Our target is ribonuclease G from Pasteurellaceae, possibly just one domain of it: MLCDECPTCHGRGRVKTVETVCYEIMREIIRVYHLFSSEQFVVYASPAVSEYLINEESHGLLPEVEMFIGKRVKVKTEQFYNQEQFDVVVM

Our starting binder is a nanobody: QVQLQESGGGLVQAGGSLRLSCAASGRTDGMLLEGWFRKAPGKEREFVAAILRRDEEIYYADSVKGRFAFSRDNAKNTVYLQMNSLKPEDTAVYYCVAHLSQSGGGVGADDLYYWGQGTQVTVSS

This is the structural model for those sequences.
């Protein structure tokens, strides 16, 4: 299931699932990690996405990405982000 | 749109100091990160120092910790990088950067960075 019904989208119909957004975050990290000589990544995400990324329910997705890129990824919750909204900050 | 203007680069001998400034204008209220990257010939652009604006946390690359000091003047929308104990390996073009919060998902991180034109720092031995 890639989308859920969105109660706040006013007729747009759908919002991406938490799992889909988490995959998008990880894909973005993997896409960009080689473009800069960075020391870490910070991800800002909605409460639901942040919780999923941190919890064991993601089956260790975040640690696997960290191992692949060789850098740490810190997750920060943004209370007012919509479920699809995230930012990947490279430092 | 955000515009970034660096100043303060130049030529200095090893052990010397320089202070870089970056004035930001335009839509500055959405910045998540503001800081400095650098590019030396033959190397990738690398992180130097920045502030995460929402947390007010300042970060430094390991290679510059203890030598460089980052600061921000909120009233002027200006960030500074005080570079002390400079080494030849600090020679690079220094870029002021800003990362703006995106309004939707899926936009690439490298597409959300605004870069200044860069200022050359050359450290001679």
């Amino acid at each position: 299931m890639l989308c859920d019904e969105c109660p706040t989208c006013h007729g747009r119909g759908r919002v991406k699932t938490v799992e889909t957004v988490c995959y998008e975050i990880m894909r973005e990290i993997i896409r960009v990690y080689h473009l800069f000589s960075s020391e870490q990544f910070v991800v800002y995400a909605s409460p639901a996405v942040s919780e999923y990324l941190i919890n064991e329910e993601s089956h260790g997705l975040l640690p696997e990405v960290e191992m692949f890129i060789g850098k740490r990824v810190k997750v920060k919750t943004e209370q007012f982000y919509n479920q699809e909204q995230f930012d990947v900050v490279v430092m | 749109q955000v515009q970034l203007q660096e100043s303060g680069g130049g030529l200095v001998q090893a052990g010397g100091s320089l202070r870089l400034s970056c004035a930001a204008s335009g839509r500055t209220d959405g910045m998540l990160l503001e800081g400095w990257f650098r590019k030396a010939p033959g190397k990738e652009r690398e992180f130097v120092a920045a502030i995460l604006r929402r947390d007010e946390e300042i970060y430094y690359a390991d290679s510059v910790k203890g030598r460089f000091a980052f600061s921000r003047d909120n009233a002027k929308n200006t960030v500074y990088l005080q570079m002390n104990s400079l080494k030849p390996e600090d020679t690079a073009v220094y870029y002021c950067v800003a990362h703006l919060s995106q309004s939707g998902g899926g936009v690439g991180a490298d597409d959300l960075y605004y870069w200044g034109q860069g200022t050359q720092v050359t450290v001679s031995s």

The site combines a target helix carrying E28, R31 and V32, a loop with L35, F36 and S37, several strands including the stretch from D87 to M91, and a loop running from Y81 to F86. Numbering is sequential along each chain, with no antibody scheme. Every structure and every change in binding here is computed, and none has been checked by measurement. Each round mutates the binder's parent sequence, meaning the best design so far.

We begin in CDR3 with G108R+D110E. G108 only grazes the target's E28 and R31, while D110 sits near E28, forms a salt bridge with R31 and rests on L35 and F36. The pair appears to improve predicted binding. Arginine now lies against R31, and glutamate keeps the salt bridge while leaving F36. Added contact with the helix may outweigh the like charges, though we cannot credit either mutation alone. Both enter the parent sequence.

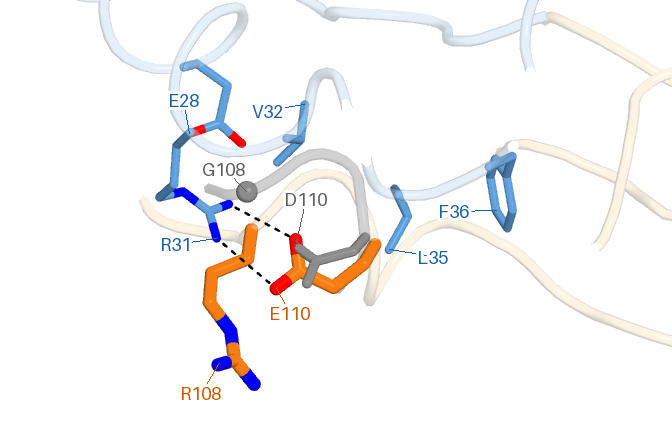
G108R+D110E by target E28, R31, L35 and F36, with old side chains gray, new ones orange and target residues blue, as in every close-up. In every panel, a dashed line is a polar contact in that particular model; the text goes by what most predictions agree on, which may be fewer bonds.

Next comes L32F+E110S. L32, in CDR1, nestles against the target's Y44, D87 and V89, and E110 pairs with R31. With these mutations in place, the binder is predicted to bind much more loosely. Phenylalanine loses V89, and serine trades the salt bridge for a backbone hydrogen bond to E28. Either loss could matter, and the parent sequence stays.

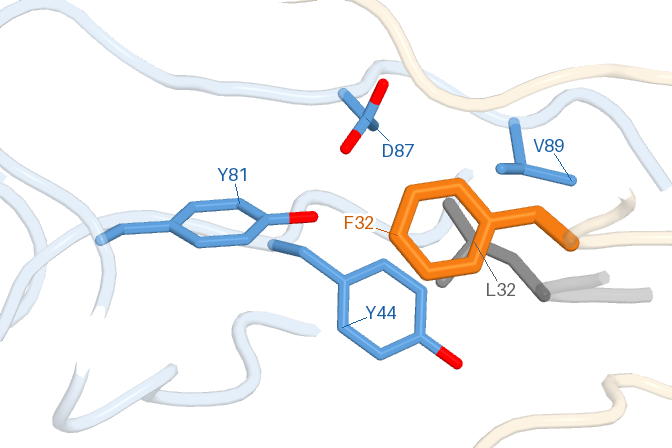
L32F beside target Y44, D87 and V89.

Now take Y59Q+Y113D. Y59, in CDR2, contacts target Q40 and M91 and hydrogen-bonds to K74. Y113, in CDR3, touches F36 and bonds to the backbone of V90. For this variant, computed affinity falls far below the parent's. Glutamine keeps only M91, and aspartate finds no lasting partner. Removing two rings probably leaves these largely nonpolar surfaces poorly covered, and we keep neither mutation.

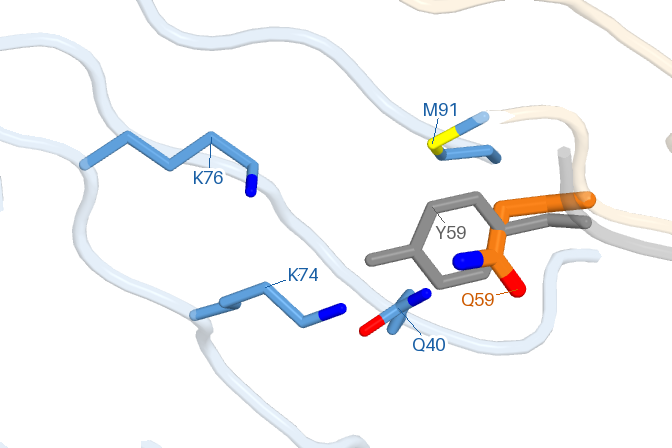
Y59Q with target Q40, K74 and M91.

R54L+Y113G changes that CDR3 tyrosine again, along with a CDR2 arginine that lies on target Y44 and forms a salt bridge with E78. It appears to impair modelled binding severely. Leucine retains Y44 but cannot pair with E78, and glycine makes no steady contact. The binder's framework also loses contacts with target F36 and S37, suggesting that the disturbance spreads. We set it aside.

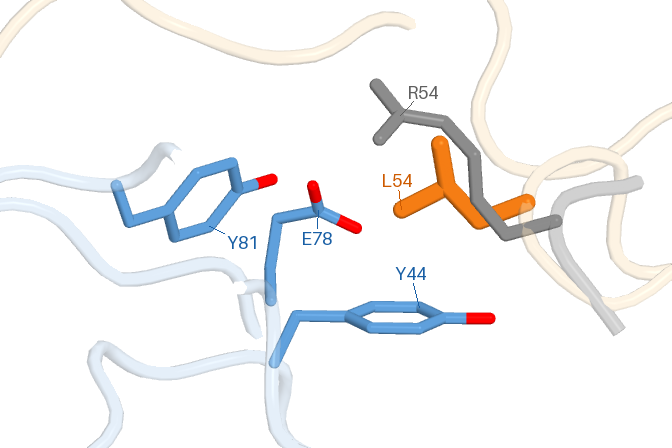
R54L near target Y44 and E78.

In L32V+Y113W, we shrink the leucine on target Y44, D87 and V89 and enlarge the tyrosine by F36 and V90. The binder is then expected to hold the target far less tightly. Valine no longer reaches D87, while tryptophan touches F36 and V90 without the hydrogen bond. Both may fit less well despite remaining hydrophobic, and the parent is unchanged.

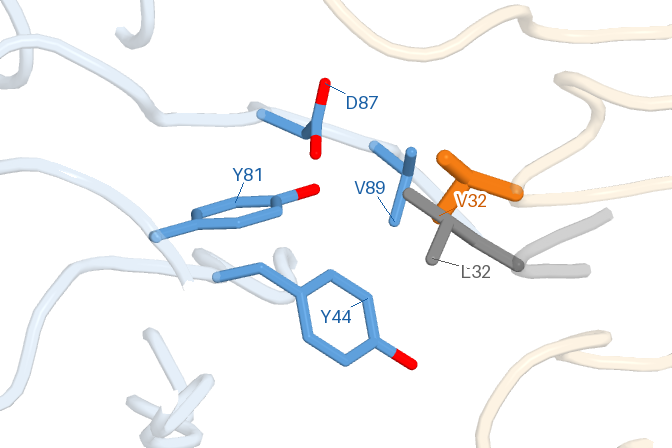
L32V among target Y44, D87 and V89.

Q102S+L112R lies entirely in CDR3. Q102 makes backbone-mediated hydrogen bonds with target Q85, F86 and D87, whereas L112 only brushes D87. Predicted affinity rises relative to the parent. Serine preserves those bonds and adds one to D87, as does the binder's H99. Arginine remains peripheral. A small hydroxyl plausibly suits this polar spot, although the extra positive charge near D87 could also help. We carry both forward, and the new parent's Y113 no longer touches target F36.

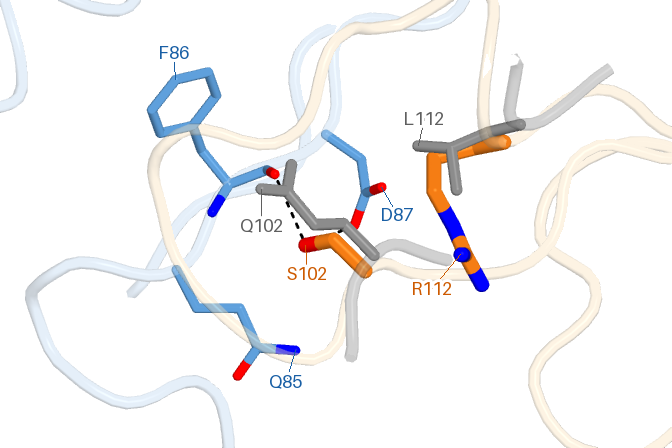
Q102S+L112R alongside target Q85, F86 and D87.

L32F+L100G alters the leucine on target Y44, D87 and V89, plus a CDR3 leucine that hardly meets D87. This appears to weaken predicted binding greatly. The ring reaches E78 but again misses V89, and the binder's H99 loses its bond to D87. Glycine adds no contact and might loosen the loop. Neither is kept.

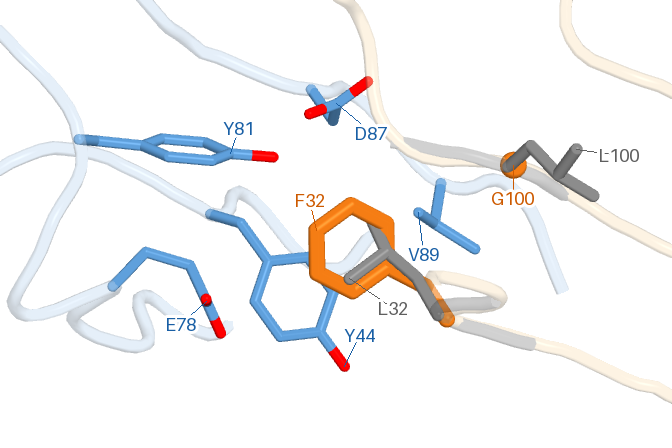
L32F+L100G with target Y44, E78, D87 and V89.

Consider H99Q+A109L, also in CDR3. H99 bonds to target D87 and rests on V89, while A109 makes a backbone hydrogen bond to E28 and touches V88. So mutated, the binder is predicted to bind about as before. Glutamine keeps V89 and bonds to the V88 backbone instead. Leucine gives up E28 but covers V88 and V90. Gains and losses seem to balance, so the parent stands.

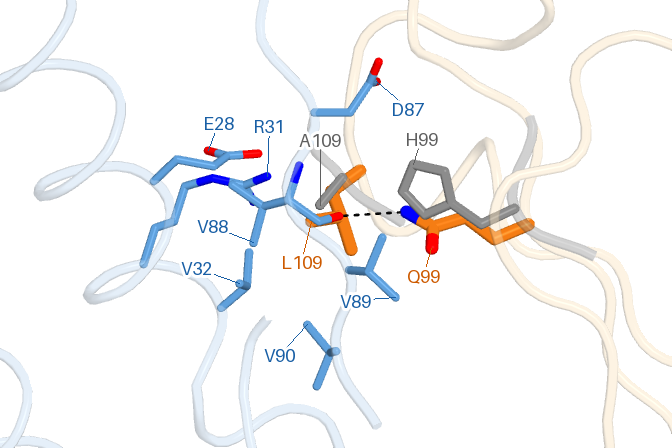
H99Q+A109L near target E28, D87, V88, V89 and V90.

Y59R+R108K replaces the tyrosine on target Q40, K74 and M91 and the arginine against R31. Computed affinity roughly matches the parent's. The new arginine contacts only M91, and lysine still lies on R31. The tyrosine's bond to K74 therefore looks dispensable here, perhaps because a long side chain still covers M91. We stay with the parent.

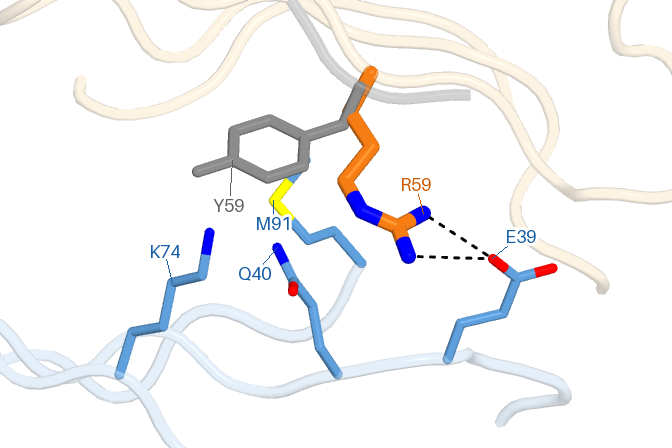
Y59R beside target Q40, K74 and M91.

R108K+Y113T changes the arginine on target R31 and the tyrosine bonded to the V90 backbone. It appears to have little effect on predicted binding and is not taken up. Lysine preserves the R31 contact, while threonine has no steady partner. So that hydrogen bond is not essential in this parent. The earlier losses involving position 113 may reflect the accompanying mutations, the particular replacements, or the F36 contact it then had.

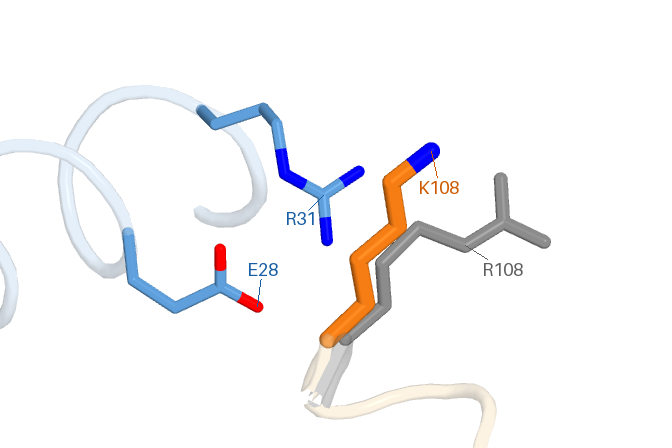
R108K next to target E28 and R31.

With L52P+R108K, the same change beside target R31 joins one at a CDR2 leucine that touches M91. The modelled binder now binds far more weakly, and the parent remains. Both contacts survive, so they do not explain the drop. Since lysine was tolerated in two other pairings, suspicion falls on proline, which restricts the backbone and removes an amide hydrogen.

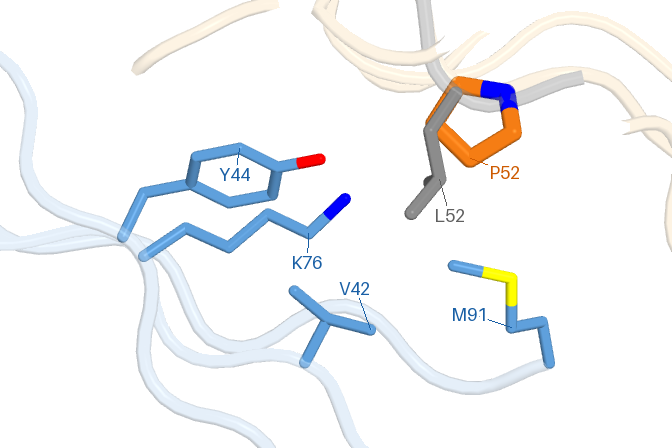
L52P near target V42 and M91.

S102Q+A109K changes the serine bonded to target Q85, F86 and D87 and the alanine by E28 and V88. Predicted affinity decreases, so we keep neither. Glutamine holds only Q85, lysine has no stable contact, and the binder's R108 leaves R31. Glutamine made more bonds in earlier designs, which suggests that lysine, placed by nonpolar V88, may displace the loop.

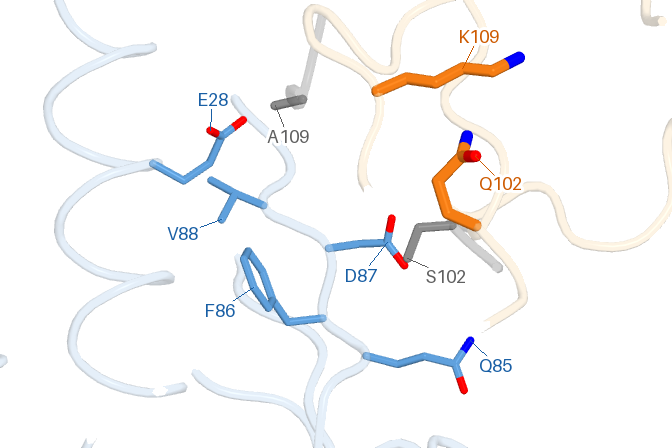
S102Q+A109K with target E28, Q85, F86, D87 and V88.

L32F+R54Q acts on two residues that share target Y44, the leucine also touching D87 and V89 and the arginine pairing with E78. It appears to impair computed binding sharply. Phenylalanine gains E78 and Y81 but loses V89. Glutamine bonds to the T77 backbone and forfeits the salt bridge. The new contacts seem poor substitutes, and the parent is retained.

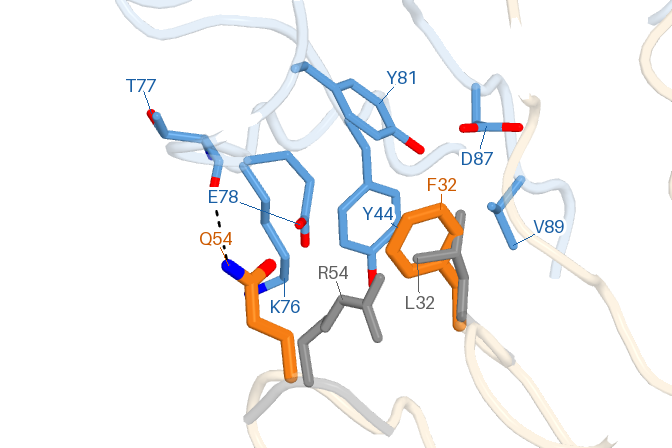
L32F+R54Q around target Y44, T77, E78, Y81 and V89.

L32Y+E110Q replaces the leucine on target Y44, D87 and V89 and the glutamate paired with R31. With both in place, we expect much looser binding. Tyrosine hydrogen-bonds to Y81 but abandons V89, and the binder's H99 again loses its D87 bond. Glutamine touches L35, with no salt bridge. A ring at position 32 may simply sit badly here, and we discard the pair.

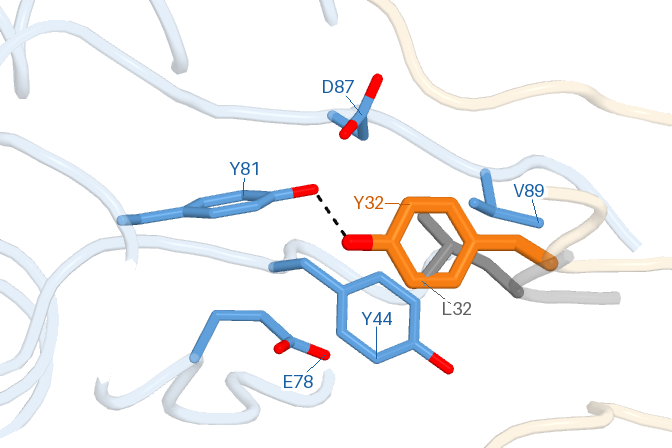
L32Y beside target Y44, Y81, D87 and V89.

In L33W+R108E, the old CDR1 leucine rests on target V89 and M91, and the old arginine on R31. Modelled affinity drops steeply, so the parent stays. Tryptophan keeps both partners, but glutamate scarcely reaches R31 despite its opposite charge. The binder's R45 and F47 also lose their backbone bonds to target S37. Perhaps the bulky ring shifts the binder, or nearby target E28 repels the new acid.

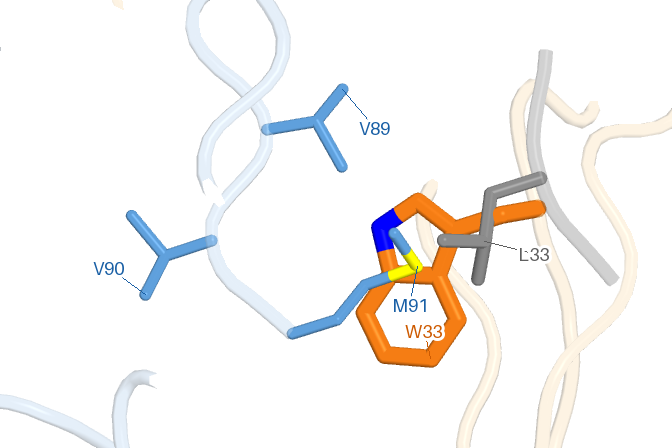
L33W against target V89 and M91.

L33F+E110L changes that same leucine on target V89 and M91, together with the glutamate between E28 and R31. It appears to leave predicted binding about the same. Phenylalanine keeps both partners, and the new leucine settles on target V32 and F36. Nonpolar contact, plus relief from repulsion by E28, may offset the lost salt bridge. The parent is unchanged.

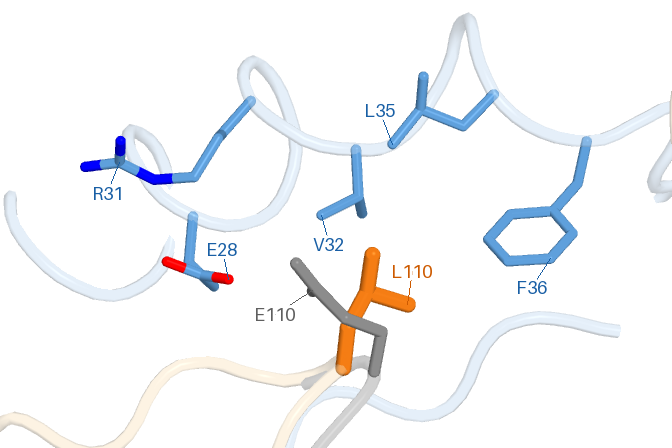
E110L among target E28, R31, V32 and F36.

The best design overall is thus the one from round six, carrying Q102S+G108R+D110E+L112R, and it is predicted to bind far better than the starting nanobody: QVQLQESGGGLVQAGGSLRLSCAASGRTDGMLLEGWFRKAPGKEREFVAAILRRDEEIYYADSVKGRFAFSRDNAKNTVYLQMNSLKPEDTAVYYCVAHLSSSGGGVRAEDRYYWGQGTQVTVSS

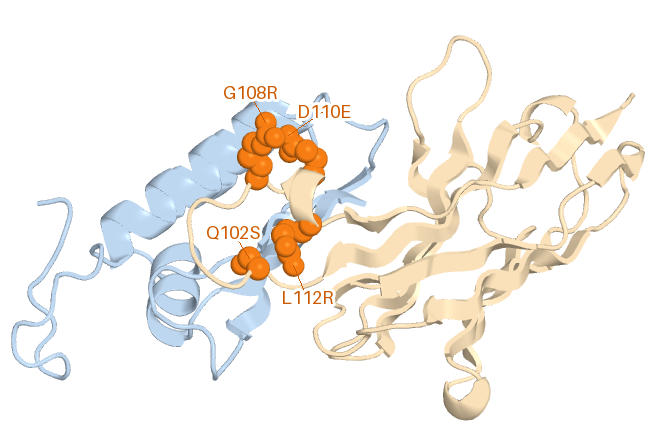
The final complex, with the target pale blue, the binder pale orange and side chains that differ from the start as orange spheres.

So what does this target want? Bearing in mind that mutations always came in pairs, the predictions favor leucine at binder position 32, spanning target Y44, D87 and V89. Every variant with a smaller or aromatic residue there fared much worse. They also favor arginine at 54 opposite target E78, and leucine or phenylalanine at 33 over V89 and M91.

In CDR3, they favor serine at 102 bonding to the target's Q85 to D87 stretch, which arrived together with arginine at 112. Along the target helix, they favor arginine or lysine at 108, alanine or leucine at 109, and either glutamate at 110 for R31 or leucine for V32 and F36. Positions 59, 99 and 113 allow some latitude. The framework is best left in place, with F37 and W115 on target F36, and R45 and F47 bonded to the backbone of S37.

The predictions argue against proline at 52 and, less directly, against glycine at 100, tryptophan at 33, glutamate at 108 and lysine at 109. Above all, they favor side chains that add contact without dislodging the ones already made.